The binder covers a helical surface of a DUF4890 domain-containing protein from Flavobacteriaceae, where lysines and arginines lie among aromatic, aliphatic and polar side chains.

The target sequence is MKKLIFVIIICLSTTIQAQTDKNAQNVADKMTEVMDLSDTQSKKVFEMLSERNKERRELKAKYGSDKEGFKVEAKKVEQQFNKNLRNFVGNEKMKMWAKYRNELKVK

The binder is a 119-residue nanobody that starts as QVQLAETGGGLVQPGGARTLSCAASESISDIPDMGWYRQAPGKPRELVAEITFFDTTKYGDSLKGRFTISRDNAANTVNLQMNNLAPEDTALYYCNAFSAGFLLPGSYWGQGTQVTVSS

Numbering runs sequentially along each chain and follows no antibody scheme. All structures and binding effects here come from computation, not measurement. Each mutant is made from, and compared with, the best design so far, the incumbent.

## F102Y in CDR3

If you make F102Y in this binder, predicted binding goes up. The starting design has no reliable placement on the target, whereas the mutant settles with Tyr102 against target Arg56. The added hydroxyl probably suits these polar surroundings better than a bare ring. This mutant becomes the incumbent.

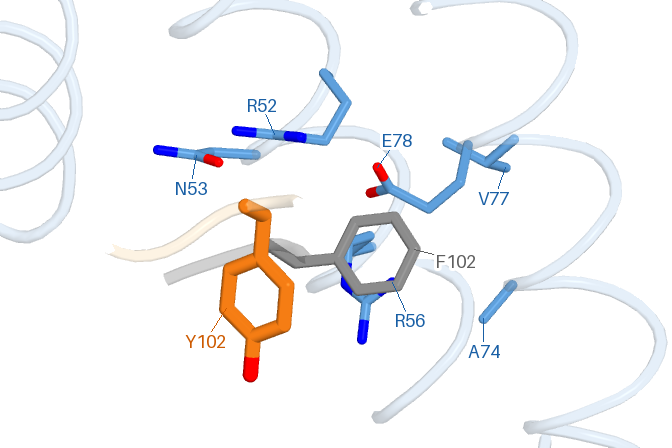
F102Y, with the old side chain gray, the new one orange and target residues, including Arg52, Asn53 and Arg56, blue. In every panel, a dashed line is a polar contact in that particular model; a bond that most other predictions lack is treated as absent in the text.

## E50K in CDR2

According to the prediction, E50K makes the binder far worse at holding the target. Binder Glu50 forms a salt bridge with target Lys105, and reversing its charge presumably turns attraction into repulsion. The mutant cannot be placed with confidence, so Glu50 stays.

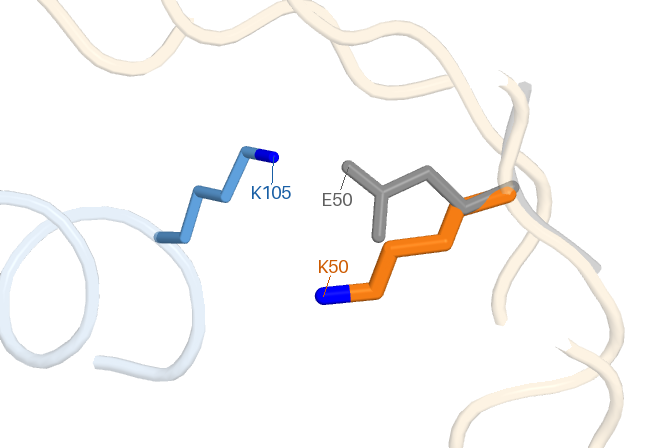
E50K, laid onto the earlier design's pose, beside target Lys105.

## I31N in CDR1

Within the binder, the I31N change decreases its predicted affinity. Ile31 rests against target Phe70 and Lys71, but with asparagine the binding geometry becomes uncertain. A neutral amide likely gives up that nonpolar contact without supplying anything in return.

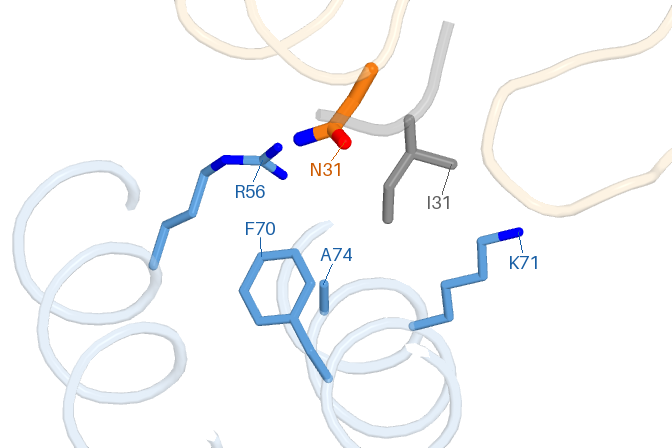
I31N near target Arg56, Phe70, Lys71 and Ala74.

## I31D in CDR1

Make I31D instead, and modelled binding goes up. Asp31 only grazes target Lys60, while binder Phe53 moves from target Lys75 and Glu78 onto Phe70 and Lys71, its backbone hydrogen-bonding to the latter. Binder Asp30 loses its salt bridge to target Arg56.

Phe53 thus takes over the isoleucine's old partners. Since the similarly sized asparagine did harm, negative charge near a basic patch is the likely advantage. I31D joins F102Y in the incumbent.

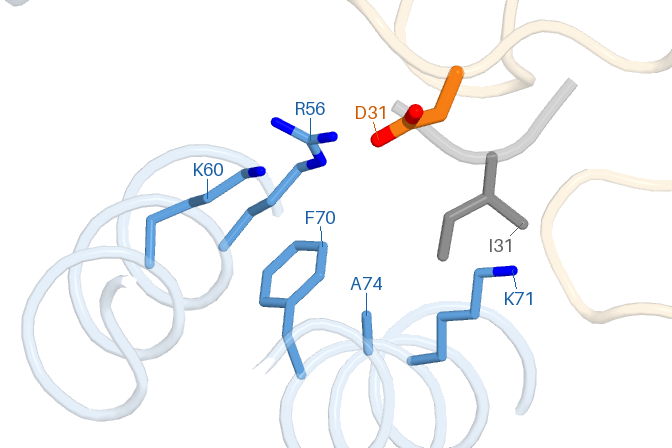
I31D among target Arg56, Lys60, Phe70 and Lys71.

## T57I in CDR2

The prediction has T57I leaving the binder about as good at holding the target as before. Neither threonine nor isoleucine makes a lasting target contact here, which probably explains the indifference. The incumbent keeps Thr57.

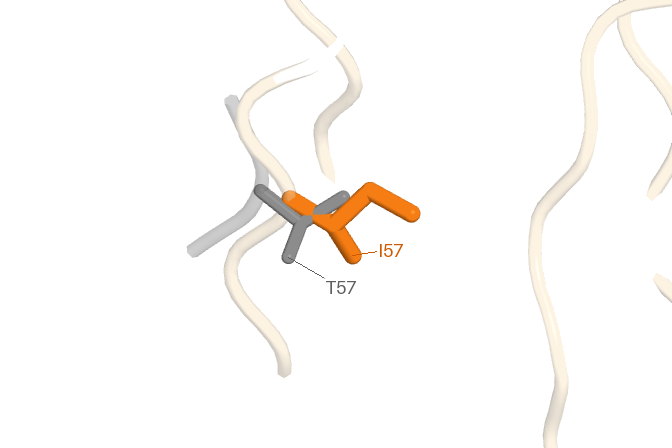
T57I, with no target residue close enough to draw.

## T56D in CDR2

The T56D change sharply decreases the binder's computed affinity. Thr56 only brushes target Lys75, and aspartate makes a salt bridge with it. Elsewhere, however, binder Tyr102 leaves target Arg56, and binder Pro105 leaves target Trp97 and Arg101. The new charge pair seems to come at the expense of more valuable CDR3 packing, and it is not kept.

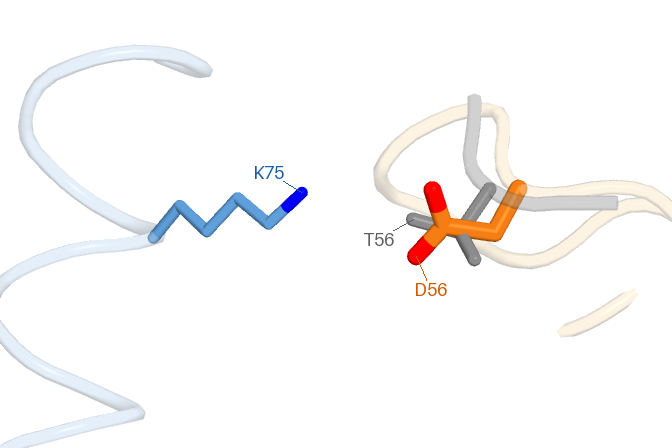
T56D beside target Lys75.

## Y102F in CDR3

If you revert the tyrosine with Y102F, predicted binding drops steeply. Tyr102 lies against target Arg52 and Arg56 in the incumbent, while the phenylalanine mutant has no dependable pose. Only the hydroxyl differs, so it appears to matter even with binder Asp31 present.

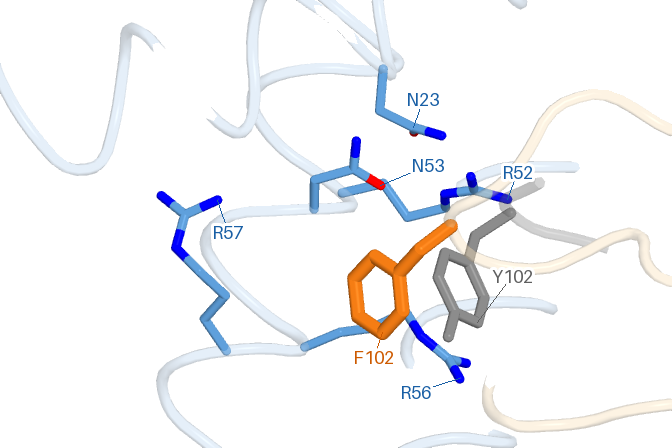
Y102F near target Asn23, Arg52, Asn53 and Arg56.

## D31F in CDR1

According to the prediction, D31F leaves the binder much worse at holding the target. Asp31 has only a glancing contact with target Lys60, yet replacing it makes the whole placement doubtful. Losing the negative charge probably hurts, and a bulky ring may also compete with binder Phe53 for room. Asp31 stays.

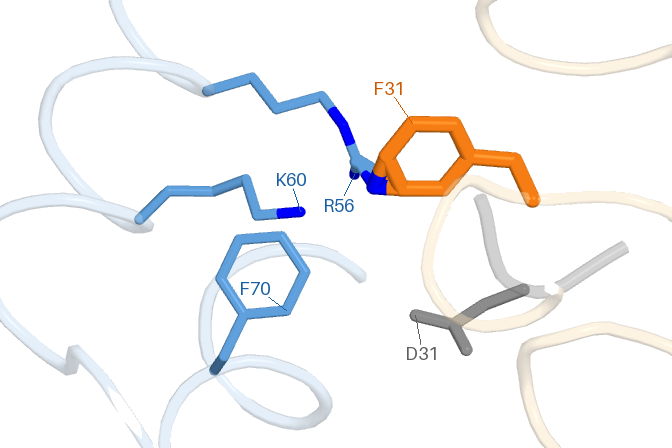
D31F near target Arg56, Lys60 and Phe70.

## G101H in CDR3

Within the binder, G101H greatly decreases modelled affinity. Gly101 lightly touches target Arg52 and Arg101, whereas histidine hydrogen-bonds to target Asn23. Binder Asn73 and Leu103 gain contacts with target Glu68 and Val27, respectively, but binder Tyr102 comes off target Arg56 and binder Leu104 off target Asn26. Accommodating a side chain here seems to push the loop into a poorer position.

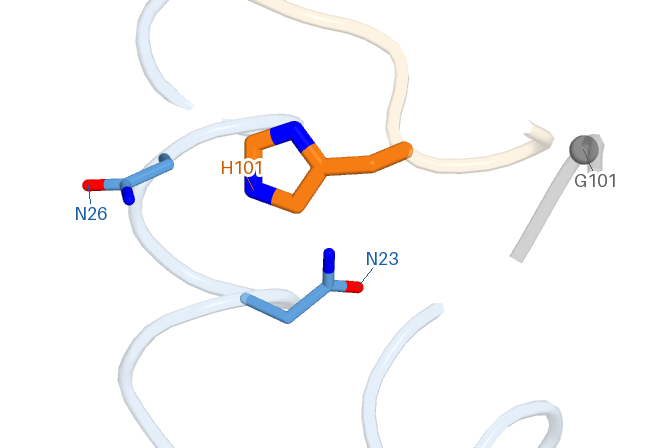
G101H, with the old binder laid onto the new pose, near target Asn23 and Asn26.

## L104F in CDR3

Make L104F in the binder, and expected binding falls a long way. The leucine fits against target Asn26, Val27 and Lys30, while phenylalanine merely skims Val27, and binder Tyr102 again loses target Arg56. Both side chains are hydrophobic, so the trouble is probably the size and flat shape of the ring.

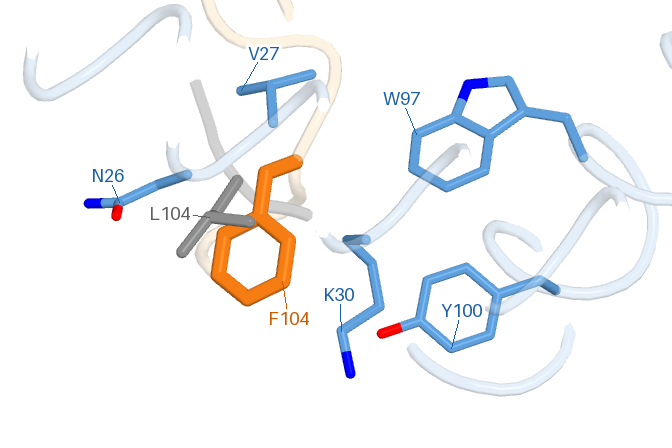
L104F near target Asn26, Val27, Lys30, Trp97 and Tyr100.

## E50D in CDR2

E50D is predicted to make the binder far worse at holding the target. Glu50 pairs with target Lys105, but with aspartate no convincing complex emerges. The charge is unchanged and the side chain is one methylene shorter, which suggests that this salt bridge needs glutamate's reach.

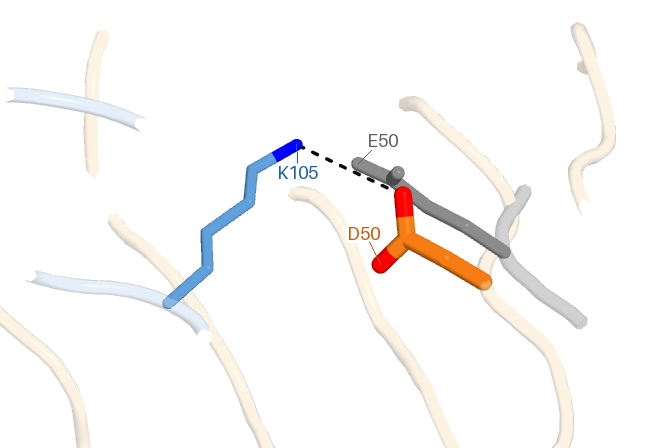
E50D beside target Lys105.

## G106R in CDR3

Within the binder, the G106R change increases predicted affinity. Glycine and arginine alike make only marginal contact with target Leu104, so the contacts do not explain the gain. The incumbent now carries F102Y/I31D/G106R.

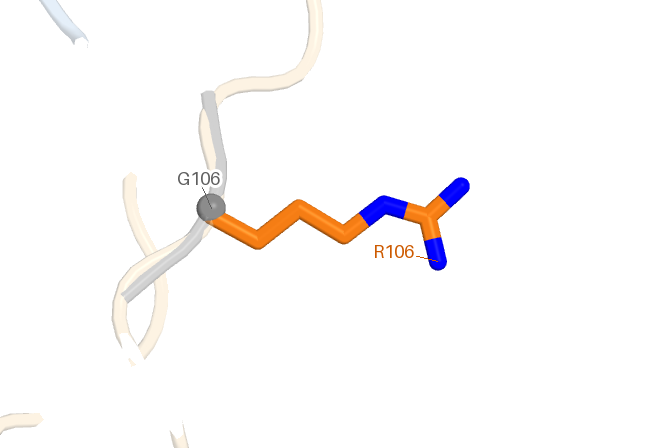
G106R, with no target residue near enough to be shown.

## G101L in CDR3

If you make G101L, computed binding goes down. In place of glycine's faint contacts, leucine leans on target Glu78 and hydrogen-bonds through its backbone to target Arg52. Other gains include a salt bridge from binder Asp31 to target Lys60, but binder Tyr102 loses its backbone hydrogen bond to target Asn23, and binder Trp109 leaves target Lys105. As with histidine, the loop probably sits better with glycine, which is retained.

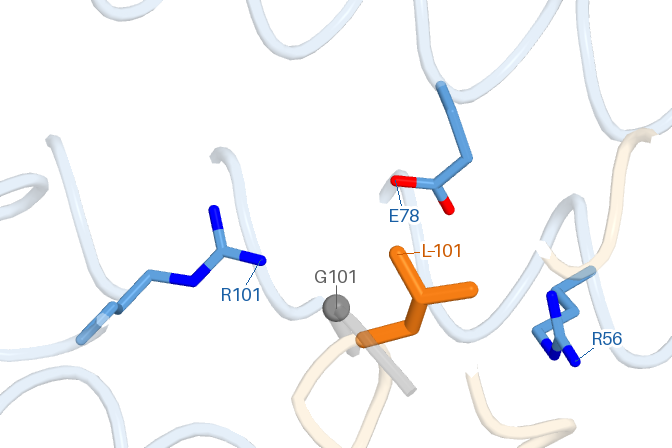
G101L near target Arg56, Glu78 and Arg101.

## Y102S in CDR3

According to the prediction, Y102S weakens the binder's hold. In the incumbent, Tyr102 lies against target Arg52 and Arg56, hydrogen-bonds to Arg56, and bonds through its backbone to target Asn23. Serine instead hydrogen-bonds to target Asn53, and binder Pro105 slips off target Tyr100. Taken with the phenylalanine results, this suggests that the site needs both ring and hydroxyl.

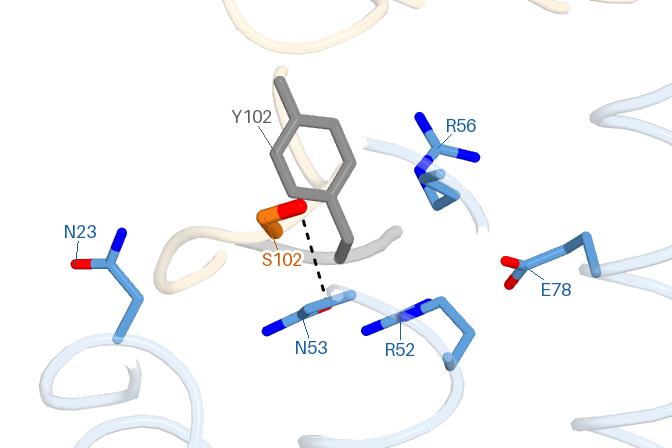
Y102S among target Asn23, Arg52, Asn53 and Arg56.

## S99L in CDR3

The S99L change decreases the binder's modelled affinity. Ser99 just reaches target Arg101, while leucine finds no consistent partner. Binder Tyr102 shifts from target Arg52 to Asn53 and gives up its hydrogen bonds to target Asn23 and Arg56. The cost therefore looks indirect, with the larger side chain disturbing the loop that presents the tyrosine.

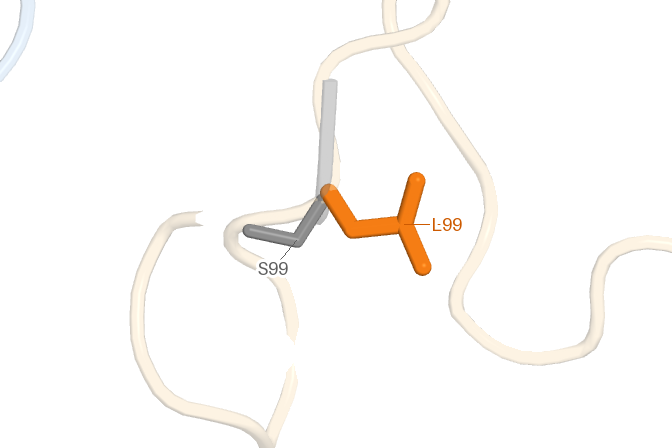
S99L, with no target residue within drawing distance.

## F54W in CDR2

If you make F54W, predicted binding goes down sharply. Phe54 nestles against target Lys71, Ala74, Lys75 and Glu78, and tryptophan keeps all but Glu78. Farther away, hydrogen bonds break between binder Tyr102 and target Asn23 and between binder Ser107 and target Leu104, while binder Trp109 loses target Lys105. The larger ring may tilt the whole nanobody, and Phe54 stays.

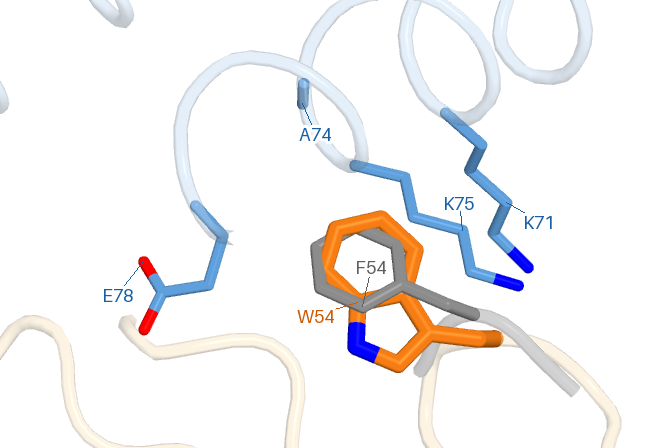
F54W against target Lys71, Ala74, Lys75 and Glu78.

## The resulting design

The best design overall is F102Y/I31D/G106R. It is predicted to bind far better than the start, although confidence in its interface is only moderate.

Its sequence is QVQLAETGGGLVQPGGARTLSCAASESISDDPDMGWYRQAPGKPRELVAEITFFDTTKYGDSLKGRFTISRDNAANTVNLQMNNLAPEDTALYYCNAFSAGYLLPRSYWGQGTQVTVSS

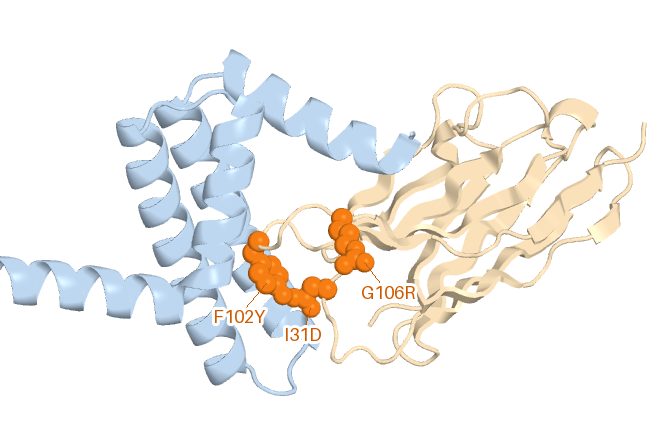
The final complex, with the target pale blue, the binder pale orange and the side chains changed by F102Y/I31D/G106R as orange spheres.

## What this target wants

The predictions favor well-placed acids and aromatic rings against this largely basic surface. Binder position 102 wants tyrosine, for target Arg52 and Arg56. Position 31 does best with aspartate, which forms a salt bridge with target Arg56 in the final model. Position 50 needs glutamate to reach target Lys105, against which binder Tyr37, Phe98 and Trp109 also pack.

Hydrophobic side chains of suitable size carry much of the rest: binder Phe53 and Phe54 along the target helix from Phe70 to Glu78, binder Leu104 on target Val27 and Lys30, and binder Pro105 on target Trp97, Tyr100 and Arg101. Arginine is favored over glycine at binder position 106, for no evident reason.

The predictions argue against adding bulk at binder positions 54, 99, 101 and 104, shortening or reversing the acid at 50, and putting asparagine or phenylalanine at 31. Nor is every acid welcome: as aspartate at 56 suggests, a new salt bridge is a poor trade if it unseats CDR3.